Nanobody variants against an Amycolatopsis CBS domain-containing protein

Target sequence: MRAREIMTIPTFALTPSATLEEAAEMMTGHGFTTMPVIDGDGRLLGLLSEADILRAPVPAGDPDTGVMLGGGPRTAGSVMREHGLAVPGDLDVREVASLMTDADVRSAPVVDGGHVVGMVTFQDVLRALTGSRRS

Starting nanobody, numbered sequentially like the target: QWQLVESGGGLVQAGGSLRLSCTASGFTVSTNHMGWYRQTAGNEREWVAFISKSGGTYYADSVKGRFTISRDNAKNTVYLQMNSLKPEDTAVYYCAALRRRTRGWSWGQGTPVTVSS

Here is the predicted structure of the unmutated complex.
């Protein structure tokens, strides 16, 4: 059983220009703790988690005066993790389980040729390993 | 502190071969998931090959049958044997490790490979 066979499709994704507030609304509204950040072609650019949002610096008291300091806007693209775990769609479910547990991540994008084709979660993996499957 | 050091890149003619090496320090390759990615100018890093800590090997479709990932546990080193090289294989090749609690791949500095026609 492979990652592409157990993953959830489709799921919501962010653009790099999405604000952290918009991302937090999507995460809390849908129960996501991690979301992929994609370009206009659906290519994976990075990952944004709840922890990434919470660790992001708050703007200095005057955003206009901070523009020269390189803090930049609080967007998915400015905060995302560009090298987060992504899982090839051909990967066997037991290797998916091993990757996710070793990386200590509860969800990961599934990619094919750099494009996000779904998301895989601990729940997806557990269902596959116990003989049950759902998205 | 951990480190990944790639070597073996260079210029080679199409149809030729190269072997890339990645020596790890600060952790053991045999107890971690290891892989190779590559990046061309203006593009994201592309997965090439993966060797799991259990020894399972996986390849991107573009390199299947031409590239082989392996490891030498005594030298704490992962290899990418690249045969039948094409100009499309021109890229900077990165060794990658999935270490515990890193939430993603850790990378080396990269080694450039150029395949001329």
């Amino acid at each position: 059983m492979r990652a592409r066979e157990i993953m959830t499709i489709p799921t919501f994704a962010l653009t790099p220009s999405a604000t952290l507030e918009e991302a937090a609304e999507m995460m809390t509204g849908h129960g996501f703790t991690t979301m992929p950040v994609i370009d206009g072609d659906g290519r994976l650019l990075g990952l944004l988690s709840e922890a990434d949002i919470l660790r992001a610096p708050v703007p200095a008291g005057d955003p206009d005066t901070g523009v020269m300091l390189g803090g930049g806007p609080r967007t998915a693209g400015s905060v995302m993790r560009e090298h987060g775990l992504a899982v090839p769609g051909d990967l066997d479910v037991r290797e998916v389980a091993s990757l996710m547990t070793d990386a200590d991540v509860r969800s990961a994008p599934v990619v094919d040729g750099g494009h996000v084709v779904g998301m895989v979660t601990f729940q997806d993996v557990l269902r596959a390993l116990t003989g049950s499957r759902r998205s | 502190q951990w480190q990944l050091v790639e070597s073996g890149g260079g210029l080679v003619q199409a149809g030729g071969s190269l072997r890339l090496s990645c020596t790890a320090s600060g952790f053991t390759v045999s107890t971690n998931h290891m892989g190779w990615y590559r990046q061309t100018a203006g593009n994201e890093r592309e997965w090439v090959a993966f060797i799991s800590k259990s020894g399972g090997t996986y390849y991107a479709d573009s390199v299947k049958g031409r590239f082989t990932i392996s490891r030498d546990n005594a030298k704490n080193t992962v290899y990418l044997q690249m045969n039948s090289l094409k100009p499309e294989d021109t890229a900077v090749y990165y060794c990658a490790a999935l270490r515990r609690r890193t939430r993603g791949w850790s990378w080396g500095q990269g080694t450039p490979v150029t395949v001329s026609s």

All structures and binding outcomes here are computational estimates, and none has been measured.

Round 1. The nanobody receives His33Gly in CDR1 and Arg99Glu in CDR3. His33 hydrogen-bonds to target Ser98 and Asp102 and rests against Leu99, while Arg99 only grazes target Asp102. Predicted affinity is lower, so the starting design remains the parent. No reliable pose emerges. Glycine may leave a gap against the target helix, and glutamate may be repelled by the acidic surface.

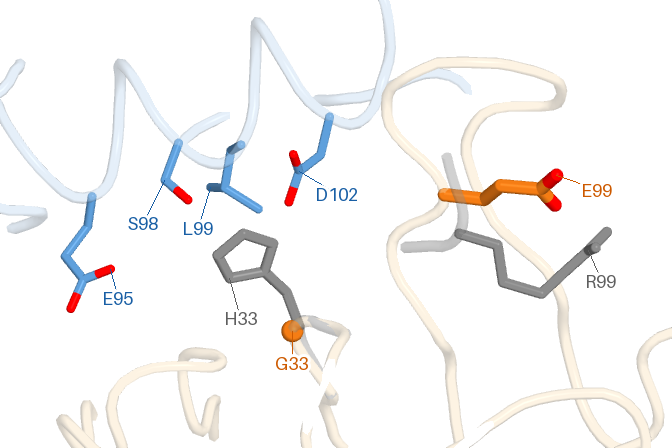
His33Gly and Arg99Glu, with old side chains gray, new ones orange, and target Glu95, Ser98, Leu99 and Asp102 blue. In every panel, a dashed line is a polar contact in that particular model; the description keeps to bonds found in a majority of the models.

Round 2. Arg99Asn and Arg101Ser change CDR3. Arg99 has little contact, whereas Arg101 makes a backbone hydrogen bond with target Asp102 and a salt bridge with Asp104. The pair is computed to be favorable, and this variant becomes the parent. Neither new residue holds a steady contact, but binder Arg100 now bonds to the target's Thr101 backbone and pairs with Asp104. The benefit may come from repositioning that arginine.

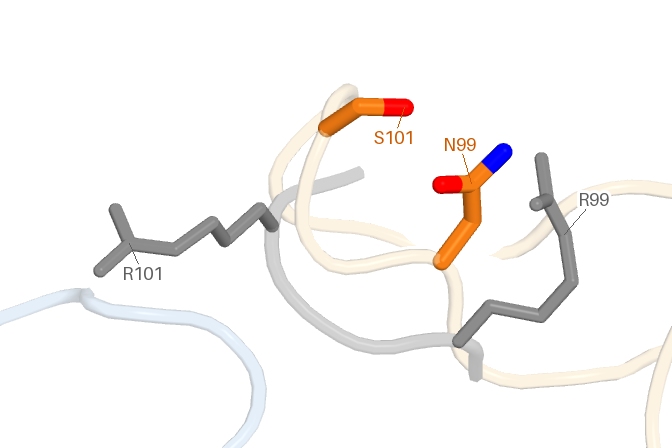
The Arg99Asn and Arg101Ser substitutions, with no target residue near enough to draw.

Round 3. Gly56Asn in CDR2 accompanies Leu98Ala and Trp105Phe in CDR3. Gly56 skims target Glu95, and Leu98 lies against target Leu99, Asp102 and Ala103. Trp105 covers target Leu85 and Leu99 and shares a backbone hydrogen bond with His83. Predicted affinity is much higher, and all three substitutions carry forward. Asn56 hydrogen-bonds to target Glu95, Ala98 makes only light contact, and Phe105 stays on target Leu85. Framework Tyr37 and Glu44 gain bonds to the target backbone at Ala86 and His83, although His33 loses its bond to target Asp102 and Arg100 its salt bridge. The added donor, a closer fit from smaller side chains, or both could be responsible.

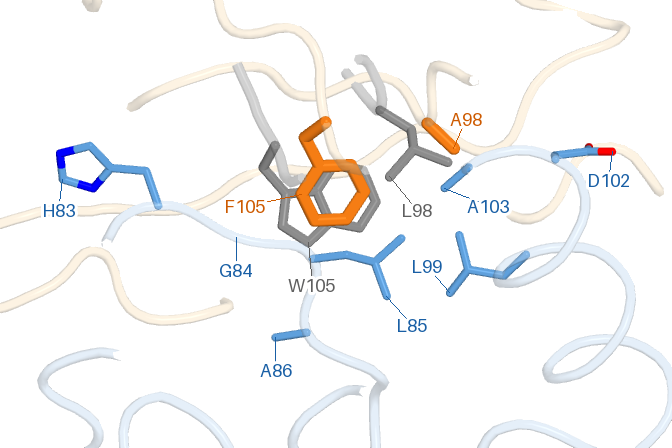
Leu98Ala and Trp105Phe beside target His83, Leu85, Leu99 and Ala103.

Round 4. His33Asn is paired with Arg100Phe. His33 sits on the target helix and bonds to its Ser98, while Arg100 bonds to the target backbone at Thr101 and Asp102 and leans on Asp104. The change is computed to be strongly unfavorable, and the parent stays. The variant cannot be placed with confidence. Asparagine may cover too little of the helix, and phenylalanine has no side-chain donor.

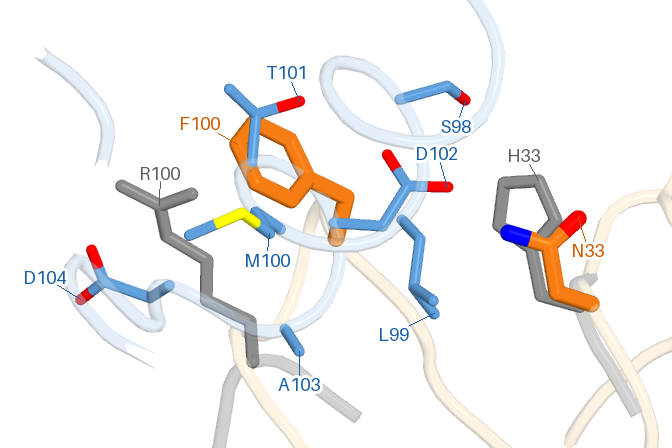
His33Asn and Arg100Phe along target residues Ser98 to Asp104.

Round 5. Asn56Gly and Ala98Leu restore two starting residues, alongside Ser101Ala. Asn56 bonds to target Glu95, Ala98 brushes target Leu99 and Ala103, and Ser101 has no lasting contact. Predicted affinity is far lower than the parent's. No dependable pose is found, but a lost hydrogen bond and renewed bulk at binder position 98 are plausible causes.

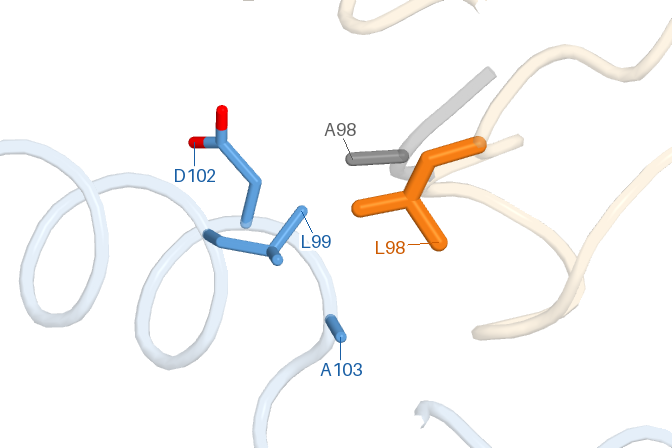
Ala98Leu beside target Leu99, Asp102 and Ala103.

Round 6. Phe50Gln and Tyr58His in CDR2 join Gly104Val in CDR3. Phe50 covers target Pro88, Leu91 and Leu99. Tyr58 lies along target Asp90, Leu91 and Glu95, bonding to the last, and Gly104 makes a backbone bond with target Ala103. Together they are computed to be very unfavorable and are dropped. The binding mode is uncertain. Polar replacements probably suit the hydrophobic patch poorly, and valine may restrict the loop's backbone.

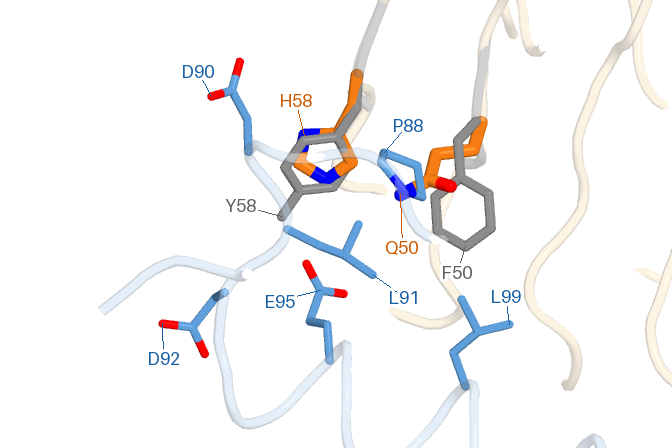
Phe50Gln and Tyr58His near target Pro88, Leu91, Glu95 and Leu99.

Round 7. Ser54Lys and Tyr58Trp replace CDR2 residues that both hydrogen-bond to target Glu95. The variant has much lower predicted affinity and is set aside. Lys54 contacts Glu95 but bonds through its own backbone, while Trp58 rests on target Pro88, Asp90 and Leu91. Binder Glu44 also loses target His83. The target glutamate seems better served by well-placed hydroxyls than by a nearby positive charge.

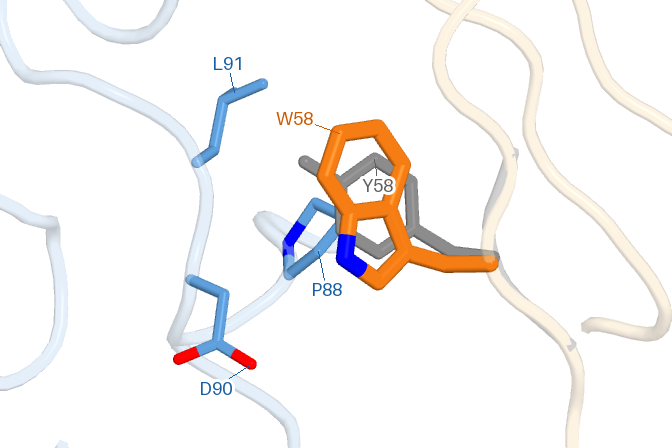
Tyr58Trp with target Pro88, Asp90 and Leu91.

Round 8. Tyr58Arg and Arg100His exchange the ring lying on target Leu91 and Glu95 and the arginine bonded to the target backbone. This combination is computed to be highly unfavorable, leaving the parent in place. There is no trustworthy pose to inspect. Arginine may not reproduce the tyrosine's packing, and histidine may be too short to reach target Thr101.

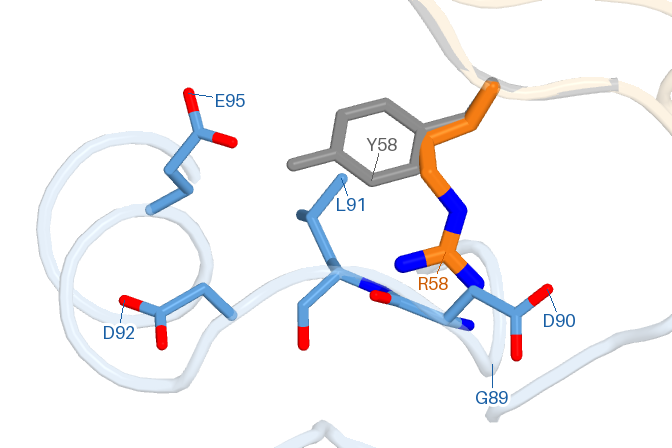
Tyr58Arg near target Asp90, Leu91, Asp92 and Glu95.

Round 9. The substitutions are His33Gln and Phe105Val. His33 contacts target Ser98, Leu99 and Asp102, and Phe105 sits on target Leu85. Predicted affinity comes out far lower, and neither is kept. The nanobody shifts: Gln33 touches target Leu99 and bonds to the Glu95 backbone, Val105 still meets target Leu85, and binder Glu44 leaves target His83. One or both rings may help set the docking angle.

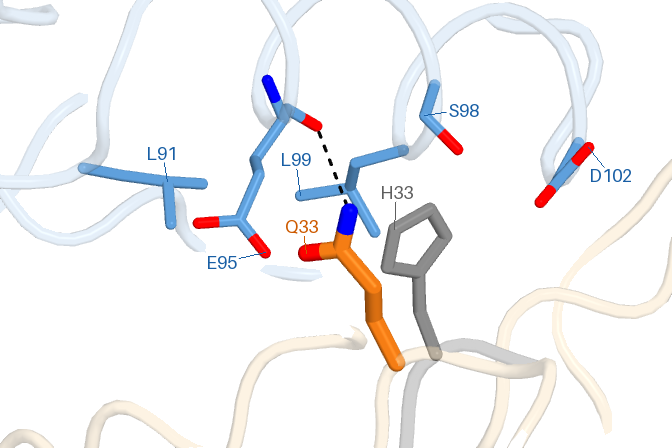
His33Gln among target Glu95, Ser98, Leu99 and Asp102.

Round 10. Tyr58Phe and Arg100Phe alter the residues that bond to target Glu95 and the Thr101 backbone, respectively. Against the parent, they are computed to be strongly unfavorable. Modelling gives no convincing pose. Phenylalanine can supply neither side-chain hydrogen bond, which may explain the result, though the two effects cannot be separated.

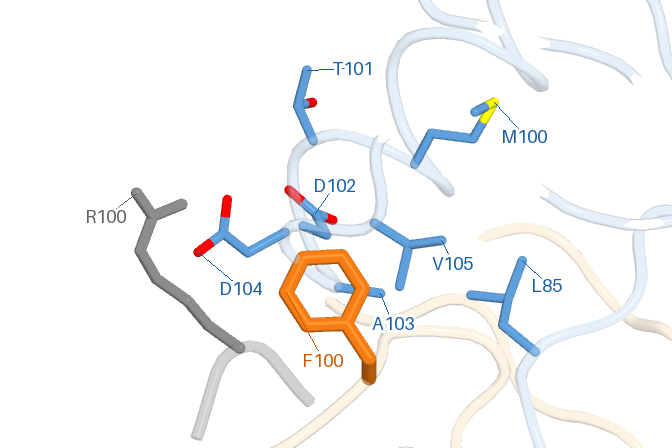
Arg100Phe near target Thr101, Asp102, Ala103 and Asp104.

Round 11. Ser52Asp and Asn56Gln change two CDR2 hydrogen-bond partners of target Glu95. Predicted affinity is much lower, so the parent stands. Asp52 puts a negative charge against that glutamate, Gln56 has no stable contact, and binder Tyr58 loses its hold on Glu95 too. Charge repulsion and an overlong amide probably disrupt the cluster.

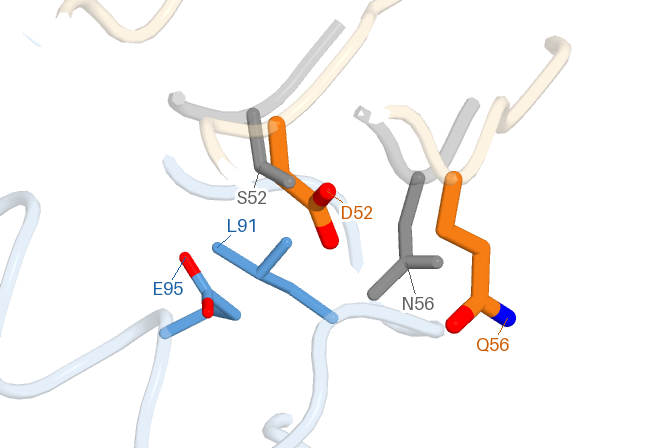
Ser52Asp and Asn56Gln beside target Leu91 and Glu95.

Round 12. CDR3 receives Asn99Arg and Arg103Ala. In the parent, Asn99 lightly touches target Asp102 and Ala103, and Arg103 forms a salt bridge with target Asp104. The pair is computed to be unfavorable and is not retained. Arg99 remains peripheral, and the new alanine only grazes target Ala103 and Val105. The missing salt bridge is the likeliest cause.

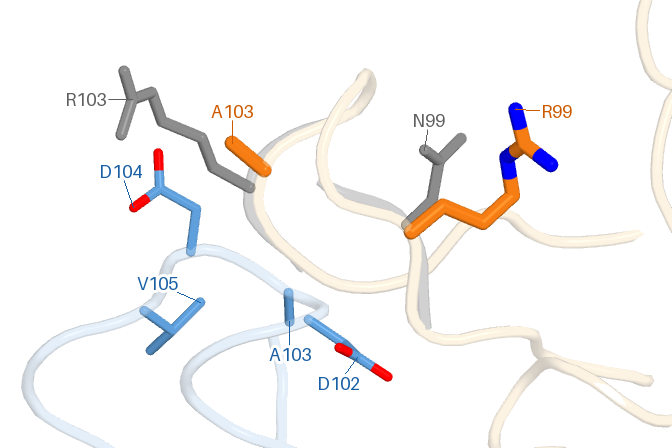
Asn99Arg and Arg103Ala with target residues Asp102 to Val105.

Round 13. Ser52Arg, Lys53Asn and Arg100His are made together. Ser52 bonds to target Glu95, its neighbour Lys53 forms a salt bridge with target Asp102, and Arg100 holds the target backbone. Far lower predicted affinity leaves the parent unchanged. The pose is unresolved. Arginine may crowd the serine's site, while the other substitutions remove positive charge facing an acidic surface.

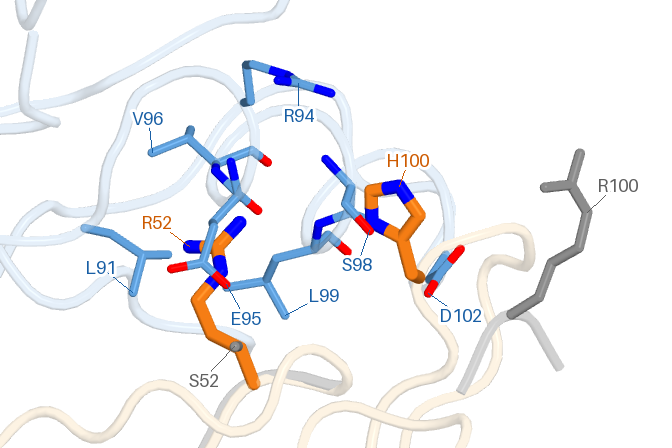
Ser52Arg and Arg100His with target Leu91, Glu95, Ser98 and Asp102.

Round 14. Asn56Gly and Ala98Leu are combined with Thr102Ile in CDR3. Asn56 bonds to target Glu95, Ala98 just reaches the target helix, and Thr102 has no consistent partner. The set is computed to be very unfavorable and is discarded. Gly56 loses the bond, Leu98 presses on the helix again, and Ile102 brushes target Arg81. Binder His33 and Arg100 regain earlier interactions, but Tyr37 and Glu44 lose their bonds to target Ala86 and His83. With round 5, this suggests that Asn56, Ala98 or both help seat the framework.

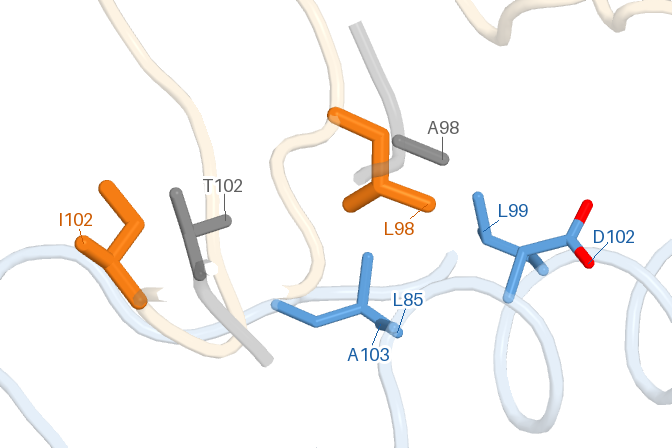
Ala98Leu and Thr102Ile with target Leu85, Leu99, Asp102 and Ala103.

Round 15. Arg103Phe and Gly104Asp replace the salt-bridge partner of target Asp104 and the backbone partner of target Ala103. Predicted affinity is much lower than the parent's. Phe103 rests against target Asp104 without pairing charges, and the binder's new aspartate bonds to the target backbone at Leu85. Binder Tyr37 and Glu44 lose their hydrogen bonds, suggesting that the altered loop unsettles the framework.

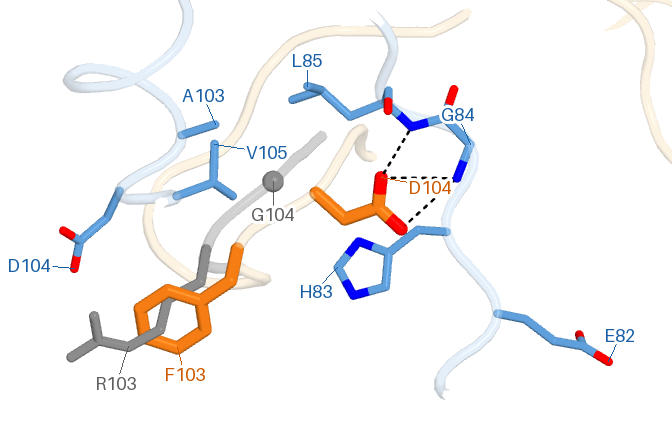
Arg103Phe and Gly104Asp near target His83, Leu85, Ala103 and Asp104.

Round 16. CDR3 takes Asn99Gly, Arg100Tyr and Arg103Lys. Asn99 makes marginal contact, Arg100 bonds to target Thr101 and Asp102, and Arg103 pairs with target Asp104. The variant is computed to be highly unfavorable, and the parent is kept. The nanobody docks differently, with Tyr100 against target Leu44 to Leu47 and Glu82 to Leu85. Gly99 skims target Gly84 and Ala86, and Lys103 finds no steady partner. The arginines may help anchor the parent's orientation.

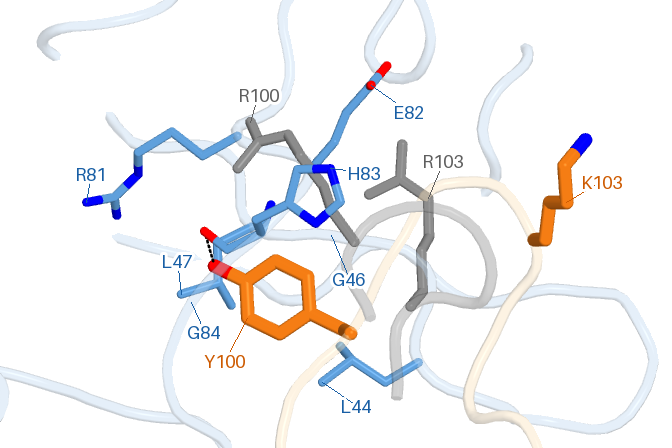
Arg100Tyr and Arg103Lys with target Leu44, Leu47, Glu82 and His83.

The best design is the round 3 variant, whose predicted affinity is far higher than the start's and whose interface is modelled with confidence. It carries Gly56Asn, Leu98Ala, Arg99Asn, Arg101Ser and Trp105Phe.

Final sequence: QWQLVESGGGLVQAGGSLRLSCTASGFTVSTNHMGWYRQTAGNEREWVAFISKSGNTYYADSVKGRFTISRDNAKNTVYLQMNSLKPEDTAVYYCAAANRSTRGFSWGQGTPVTVSS

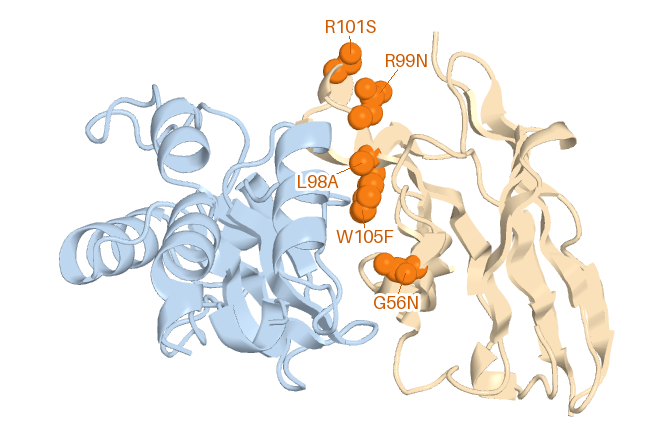
The final complex, with the target pale blue, the nanobody pale orange, and side chains that differ from the start as orange spheres.

The predictions favor a binder that surrounds target Glu95 with neutral hydrogen-bond donors: Ser52, Ser54, Asn56 and Tyr58. They favor positive side chains (Lys53, Arg100 and Arg103) facing target Asp102 and Asp104. Rings cover the hydrophobic surface, with His33 on target Leu99, Phe50 and Tyr58 on target Leu91, and Phe105 on target Leu85. Small residues at binder positions 98 and 104 accompany the preferred fit, in which framework Tyr37, Glu44 and Trp107 bond to the target's His83 to Ala86 loop and Trp47 lies against target Pro88 and Val111 to Gly113.

Because substitutions come in groups, each single-position preference is an inference. On that basis, the predictions argue against acidic or longer side chains around target Glu95, against replacing binder Arg100, Arg103 or the interface rings, and against added bulk at binder positions 98 and 104.